# Fitting a minibinder to the archaeal protein DsrE

How does a small protein hold a surface that is partly greasy and partly charged? The site on DsrE, an archaeal sulfur reduction protein, mixes hydrophobic side chains with arginines, lysines and exposed backbone groups. A binder has to cover the nonpolar parts while compensating polar groups for the water they lose.

The target sequence: MVKEQKALACMLFSGPYGSQDADIMARIAERALDMGYGVKIFLYGDGVHAQMSGQRPKAFFNVGDALERIAKKGGNIKSCVRCSEARGYLDGGYDDDNERYISSKSLDAVRIYSLYGFIDMIKDAHTILTFGST

The starting binder, 91 residues long: QRYFDLDDETADLIVEQAMEFNILALQAIQYAEGNGGLSAEELERFKAESQRFLERLQEFARNGDPDAEEAERLAQELARFNRRVQRAVSQ

Here is the predicted structure of the unmutated complex.
């Protein structure tokens, strides 16, 4: 009898506020947590912009606040280190204790990590939803 | 530009369908709810294709020990599959 919690993986390929992809992803992910599923999120490409610290939209759903709530509820949120570096998020250095690349420009809710984080999410997820396109 | 306010009831339904049918693309799930651009037969084919694709991705992730370039290719394959489903749904 398998007793392991089923997990929903979400992949985000586009940034917030130019489309509602991040908005919709975050709403679905938070509901999955409330329903008792595990949640894993991987931010890729322009989707890494959802990790930006200091998001203060006036007319949009606040994606940054939603990601903070998701992490607080036990969601596992990672972003692609190559994508993050190319977009200026890295300060330099790696925090071995927390297994994350160091960034003062990203939310504490998000761990900047290699694409092995994506691979690990695929290994363990029951299913995967994708949001946005390249 | 229209704002879509996804309510909790609809989000719950999307989660349940994704977990039951292993559908990889959000818009295919939304179309399943709305009888959108896919016939019932086309929807069943996309569900089955989605399941097989997910199984292949997971098999490679678990047993293939992908390096960084292979992990990149897997991410791109997933994006390409998502785009294909989105195009089919957006008829």
């Amino acid at each position: 009898m398998v007793k392991e919690q089923k997990a929903l993986a979400c992949m985000l390929f586009s940034g917030p506020y130019g489309s509602q992809d991040a908005d919709i992803m975050a709403r679905i992910a938070e509901r999955a947590l409330d329903m008792g599923y595990g949640v894993k999120i991987f931010l890729y490409g322009d989707g890494v912009h959802a990790q930006m610290s200091g998001q203060r939209p006036k007319a949009f759903f606040n994606v940054g606040d939603a990601l903070e709530r998701i992490a607080k509820k036990g969601g596992n949120i990672k972003s692609c280190v190559r994508c993050s570096e190319a977009r200026g998020y890295l300060d330099g250095g790696y925090d071995d204790d927390n297994e994350r690349y160091i960034s003062s420009k990203s939310l504490d809710a998000v761990r900047i990590y290699s694409l092995y984080g994506f691979i690990d999410m695929i290994k363990d997820a029951h299913t995967i939803l994708t949001f946005g396109s390249t | 530009q229209r704002y879509f306010d996804l309510d909790d009831e609809t989000a719950d339904l999307i989660v349940e369908q994704a977990m039951e049918f292993n559908i990889l693309a959000l818009q295919a799930i939304q179309y399943a709810e709305g009888n959108g651009g896919l016939s019932a037969e086309e929807l069943e084919r996309f569900k089955a294709e989605s399941q097989r694709f997910l199984e292949r991705l997971q098999e490679f992730a678990r047993n293939g020990d992908p390096d960084a370039e292979e992990a990149e290719r897997l991410a791109q394959e997933l994006a390409r599959f998502n785009r294909r489903v989105q195009r089919a749904v957006s008829q």

All the structures and binding outcomes here are computed, and none is measured. Each variant is built on the current lead, the best design so far, and compared with it.

## N22->L + I23->V + A61->G

Does this variant improve binding? No, the prediction is a large regression, with no reliable placement on the target. In the starting binder, N22 and I23 only graze the region around target T127, while A61 rests against target I122 and K123. Glycine removes that methyl group and may loosen the helix, though any of the mutations could be responsible.

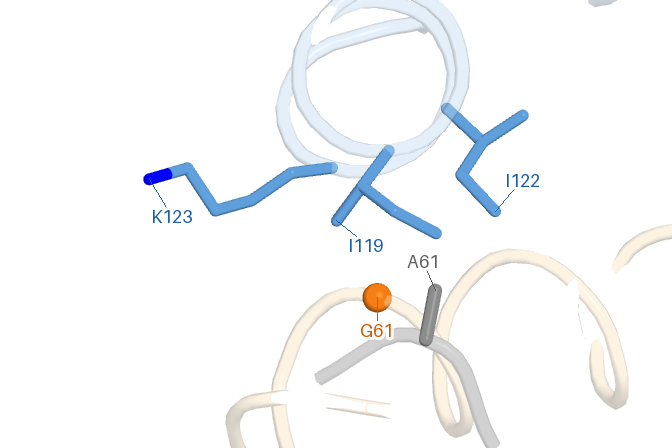
A61->G near target I119, I122 and K123, with the old side chain gray, the new one orange and target residues blue. Dashes in these pictures mark polar contacts in a single prediction; the text counts only contacts that most of the models share.

## Q27->Y

How does this substitution alter the interaction? It is predicted to enhance it, and the variant becomes the current lead. Neither glutamine nor tyrosine at this position in the binder's second helix touches the target steadily, so the contacts do not explain the gain.

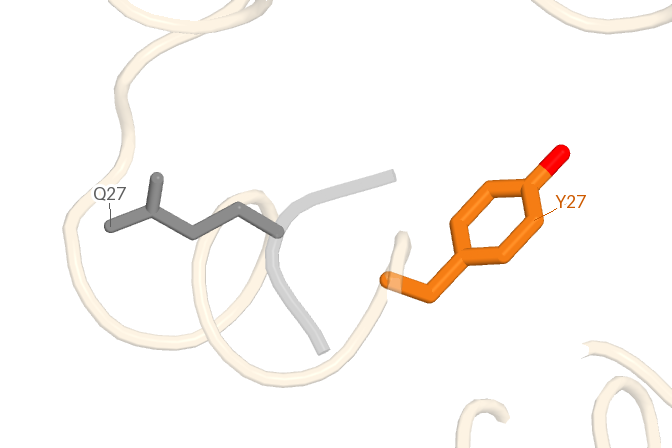
Q27->Y, with no target residue close enough to be drawn.

## F4->Y + D5->F + Q58->E

Briefly, what happens to binding? The model has it badly impaired and finds no convincing bound arrangement. In the lead, the binder's F4 lies against target I24, D5 forms a salt bridge with target R27, and Q58 hydrogen-bonds to the backbone of target I122 and A125. Phenylalanine cannot form that bridge, and glutamate cannot donate to backbone carbonyls, so either loss may contribute.

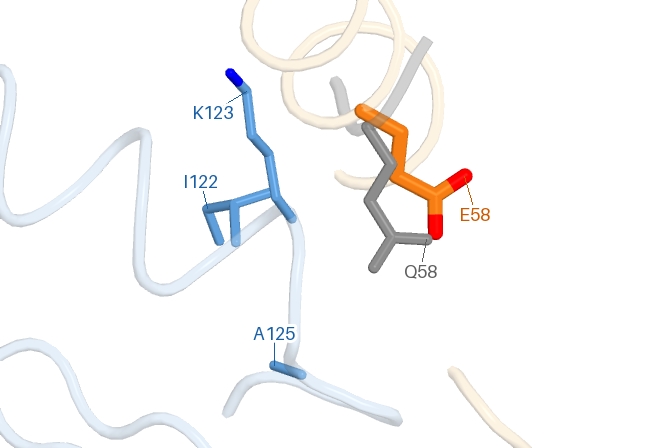
Q58->E beside target I122, K123 and A125.

## N22->P + L24->I + A75->I

Is this variant an improvement? Yes, a predicted improvement, and it becomes the current lead. In the binder's fourth helix, A75 touches target Y44 and F118; isoleucine also reaches target M11 and F13, plausibly filling a hydrophobic hollow. The binder's P22 trades a hydrogen bond to target H126 for contact with target T127, and its strand residue 24 now only brushes target I128 and T130. The credit belongs to the set.

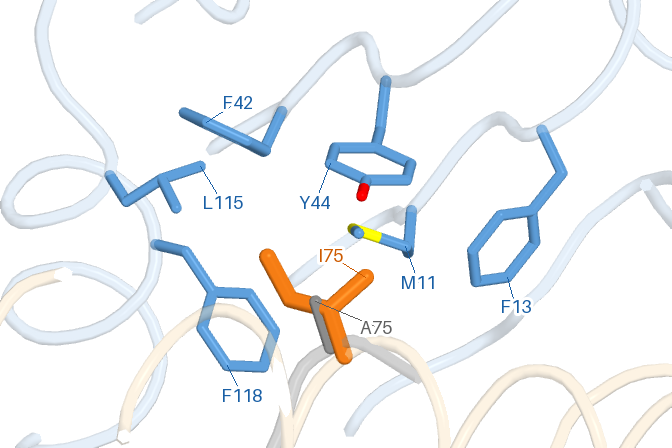
A75->I among target M11, F13, F42, Y44, L115 and F118.

## I75->W

How does tryptophan here change the interaction? The modelled interaction is diminished. The binder's W75 keeps isoleucine's neighbours and adds target F42 and L115, but the hydrogen bond from binder Q76 to target Y44 disappears. The ring may be too bulky to settle without disturbing its surroundings. Touching more residues does not guarantee a better fit.

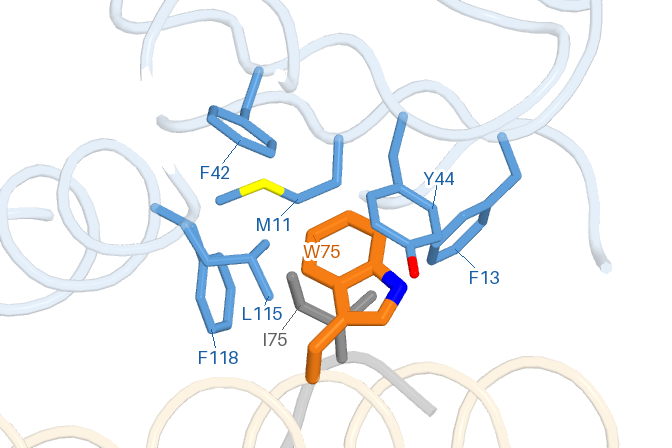
I75->W among target M11, F13, F42, Y44, L115 and F118.

## Y3->A + I14->F + M19->Y

And the effect on binding, in short? Predicted binding is impaired. Near the binder's N terminus, A3 gives up tyrosine's hydrogen bond to target D23 and its contact with target F60. In the first helix, F14 still meets target I28, but Y19 lacks methionine's backbone hydrogen bond to target H126 and its contact with target T127. Rigid rings may fit this helix face less well, although no mutation is isolated.

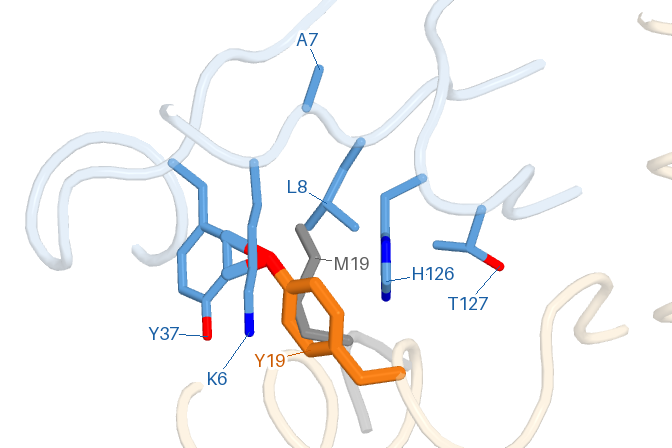
M19->Y beside target K6, L8, Y37, H126 and T127.

## Q1->N + A11->P + I75->A

Does this combination improve on the lead? No, it is a computed regression. The binder's residue 1 has little contact either way, but A75 retains only target Y44, withdrawing from target M11, F13 and F118. Binder P11 keeps alanine's contacts with target I28 and R31, yet proline may distort the first helix, and nearby binder D5 loses its salt bridge to target R27.

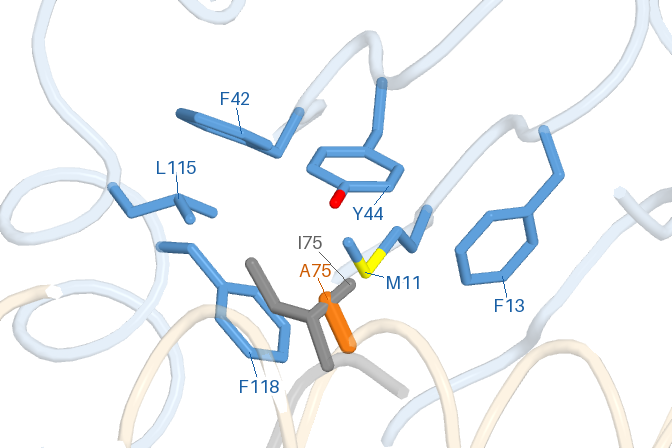
I75->A among target M11, F13, Y44 and F118.

## A68->S

What does this substitution do to the interaction? It diminishes it in the prediction. A68, in the binder's fourth helix, lightly touches target L115 and Y116, whereas serine makes no lasting contact. A hydroxyl probably suits this nonpolar patch poorly, and serine is also less favorable in helices.

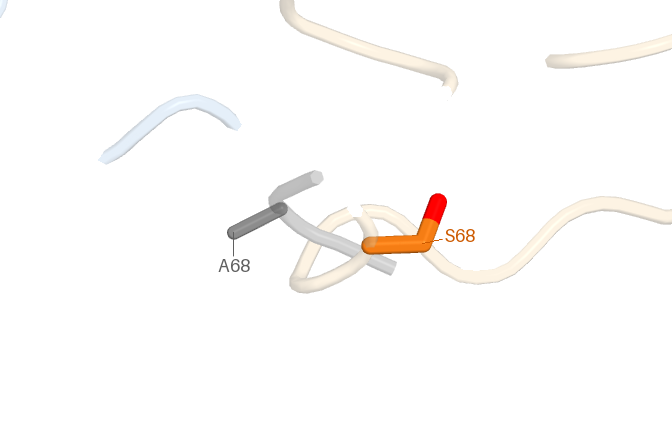
A68->S, with no target residue near enough to appear.

## L57->V + P66->Y + L78->W

How does binding fare? Worse, the model says. The binder's V57 adds target I119 to its contact with target I122, and loop residue Y66 adds target Y116. Binder W78 reaches target I128 and hydrogen-bonds to target T130, but abandons leucine's contacts with target F13 and F118. Leucine may suit that aromatic cluster better, though the other mutations cloud the comparison.

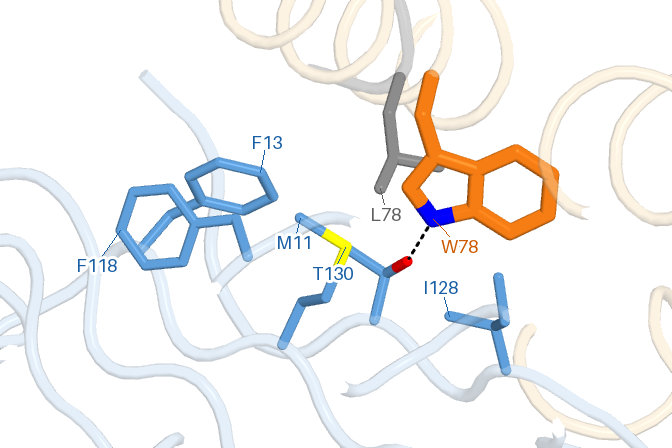
L78->W among target M11, F13, F118, I128 and T130.

## I23->V + R62->E + I75->F

Does this variant bind better? No, it is predicted to be far worse. The binder's V23 preserves a backbone hydrogen bond to target T127. Binder R62 donates a hydrogen bond to the backbone of target K123, which glutamate cannot do, and E62 loses steady contact. Binder F75 exchanges target F13 for L115, while binder E72 loses its hydrogen bond to target Y44. Both charge reversal and ring bulk are plausible causes.

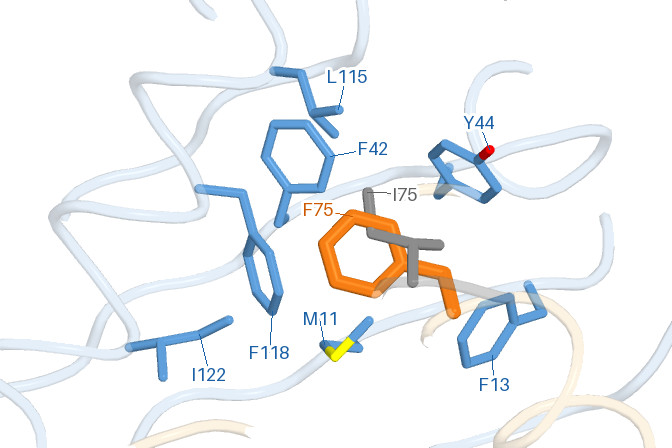
I75->F among target M11, F13, Y44, L115 and F118.

## Y3->S + A18->L + L54->Q

How do these mutations alter the interaction? The computed interaction is diminished. The binder's S3 loses tyrosine's links to target D23 and F60, and L18 reaches nothing that alanine does not. In the binder's third helix, Q54 stays against target I128 and adds hydrogen bonds to the backbone of target H126 and I128. These may not repay the cost of burying an amide or losing the tyrosine.

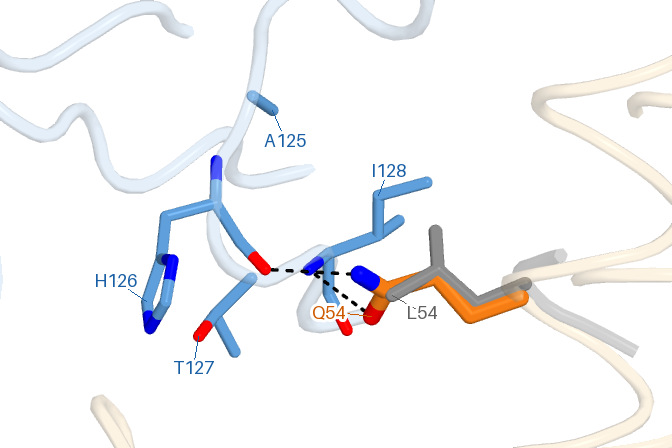
L54->Q beside target A125, H126, T127 and I128.

## L57->M + A71->W + I75->V

Briefly, what becomes of binding? It is expected to suffer greatly. The binder's M57 only skims target I122, where leucine sits firmly. Binder W71 meets the same target L115 and I119 as alanine, and V75 swaps target F118 for L115. Crowding at one position and underfilling at another could both contribute.

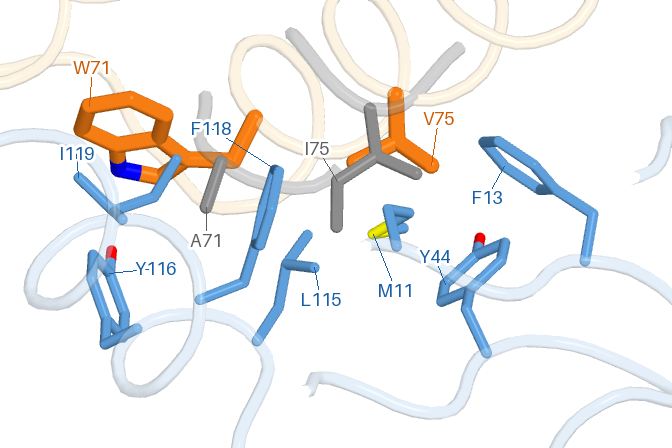
I75->V and A71->W near target M11, F13, Y44, L115, F118 and I119.

## L26->I

Is this mutation an improvement? No; predicted binding is about the same, and the lead stands. L26, in the binder's second helix, only grazes target T130, and isoleucine has no steady contact. Exchanging similar hydrophobic side chains apparently costs little here.

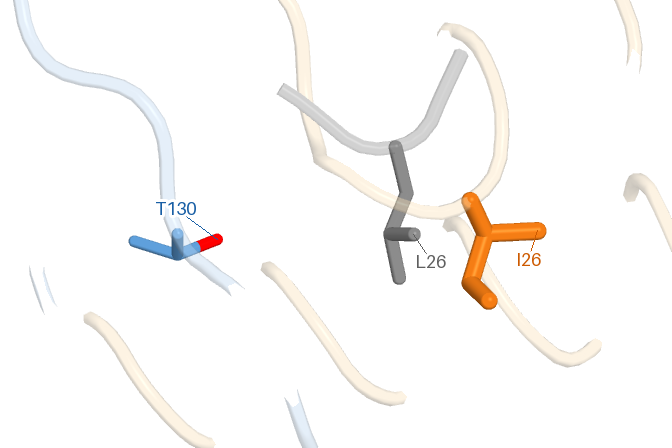
L26->I near target T130.

## L26->Q + L74->K + I75->K

How does this set affect the interaction? It is greatly diminished in the model, which cannot place the binder reliably. In the lead, binder L26 and L74 touch the target lightly, while I75 sits among target M11, F13, Y44 and F118. Burying a lysine there would probably be costly, and replacing the leucines might also destabilize the binder's fold.

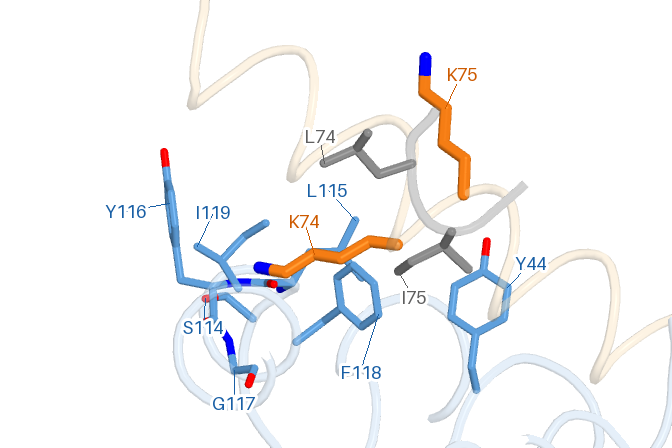
I75->K and L74->K, laid onto the earlier design's pose, near target Y44, L115, F118 and I119.

## A25->P + A68->M + N82->S

In short, what happens to binding? The prediction improves, and this variant becomes the current lead. The binder's M68 settles against target L115, Y116 and I119, reaching further than alanine over that nonpolar patch. Binder S82 keeps asparagine's hydrogen bond to target T130 but drops the one to target G132. Binder P25 touches target L129 less than alanine does, yet nearby binder F21 and P22 gain backbone hydrogen bonds to target T127 and I128. Proline may help organize this strand, but the individual contributions are unresolved.

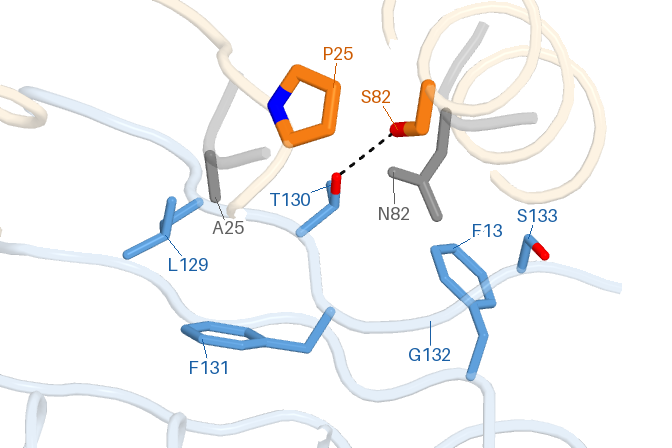
N82->S and A25->P near target F13, L129, T130, F131, G132 and S133.

## R83->Q

Does this variant improve binding? No; the model finds it roughly unchanged, so the lead stays. At this position in the binder's fourth helix, glutamine keeps contact with target S133 but loses arginine's hydrogen bond to target T134. That bond, at the very end of the target chain, seems to contribute little.

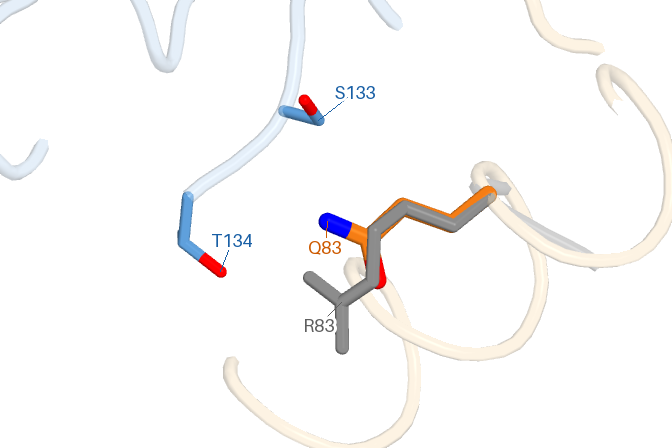
R83->Q beside target S133 and T134.

## L57->Q + A79->M + R83->Q

How is the interaction altered? It is predicted to weaken. The binder's Q57 retains little of leucine's contact with target I122. Binder M79 extends from target F13 to Y44, while binder E72 loses its packing against that tyrosine. Since R83->Q alone is about neutral, the likelier causes are polarity at 57 or crowding at 79.

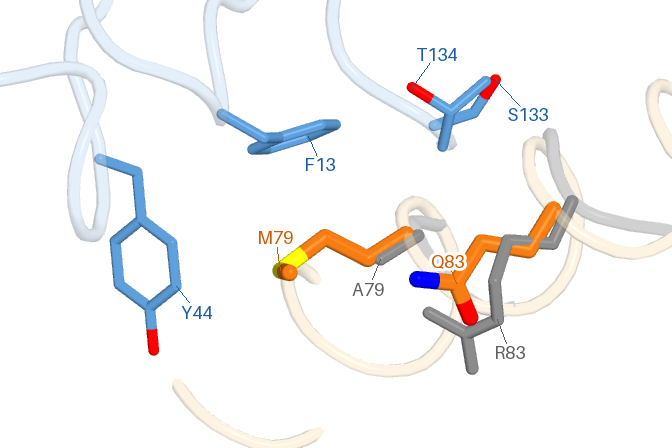
A79->M and R83->Q near target F13, Y44, S133 and T134.

## L57->F + A61->E + R83->T

Briefly, what is the effect on binding? The calculation has it severely impaired. The binder's F57 spreads from target I122 to F118 and I128, and T83 hydrogen-bonds to target T134. Binder E61 stays beside target K123 but loses alanine's contact with target I122, and binder P22 loses its backbone pairing with target I128. Extra bulk and charge in the third helix may displace the binder.

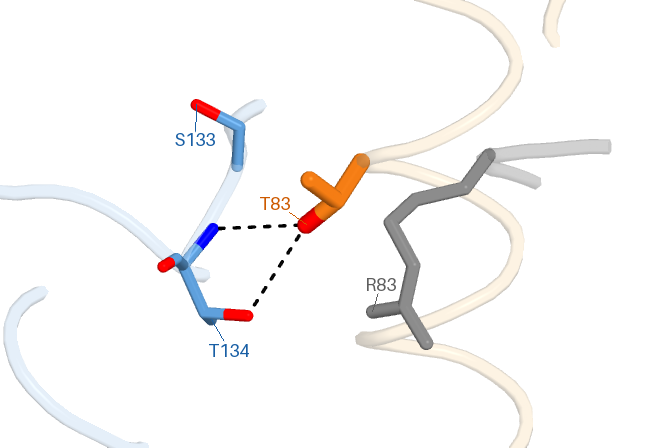
R83->T beside target S133 and T134.

## What does this target want?

The best design carries Q27->Y, then N22->P + L24->I + A75->I, then A25->P + A68->M + N82->S. It is predicted to bind far better than the start, with a confidently modelled interface.

Its sequence: QRYFDLDDETADLIVEQAMEFPIIPLYAIQYAEGNGGLSAEELERFKAESQRFLERLQEFARNGDPDMEEAERLIQELARFSRRVQRAVSQ

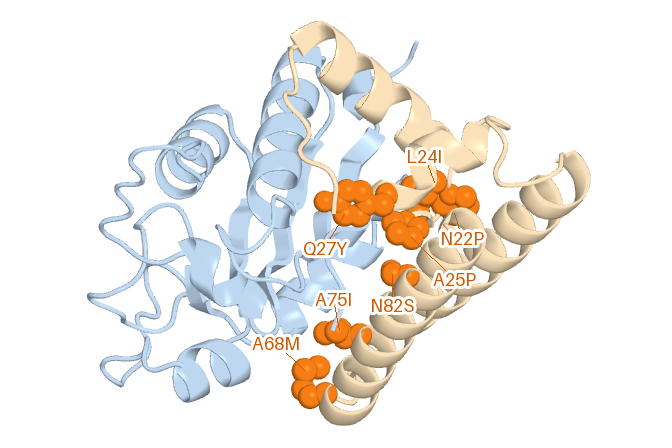
The whole final complex, with the target pale blue, the binder pale orange and side chains that differ from the start as orange spheres.

The predictions favor medium-sized aliphatic side chains over the target's hydrophobic face. Binder I75 and L78 together cover target M11, Y44, L115 and F118, M68 lies over target L115, Y116 and I119, and L57 and A61 meet target I122. Single mutations argue against tryptophan at 75 and serine at 68. Other replacements at 75, and all those at 57 and 61, fare poorly too, though only in combinations.

The favored design also satisfies the target's backbone. Binder residues 21 to 26 run along target T127 to T130, and binder Q58 hydrogen-bonds to the backbone of target I122, K123 and A125. On the other flank, binder I14, V15 and M19 cover target I28, M35 and L8, while binder D12 pairs with target R31. Binder Y27 hydrogen-bonds to target D21 in the final model, though that bond is not steady when the tyrosine first appears.

Binder positions 26 and 83 tolerate isoleucine and glutamine respectively. Elsewhere, the predictions favor keeping the donor at binder 58 and avoiding buried charges, acidic residues facing backbone carbonyls, and large rings where a smaller side chain already fits.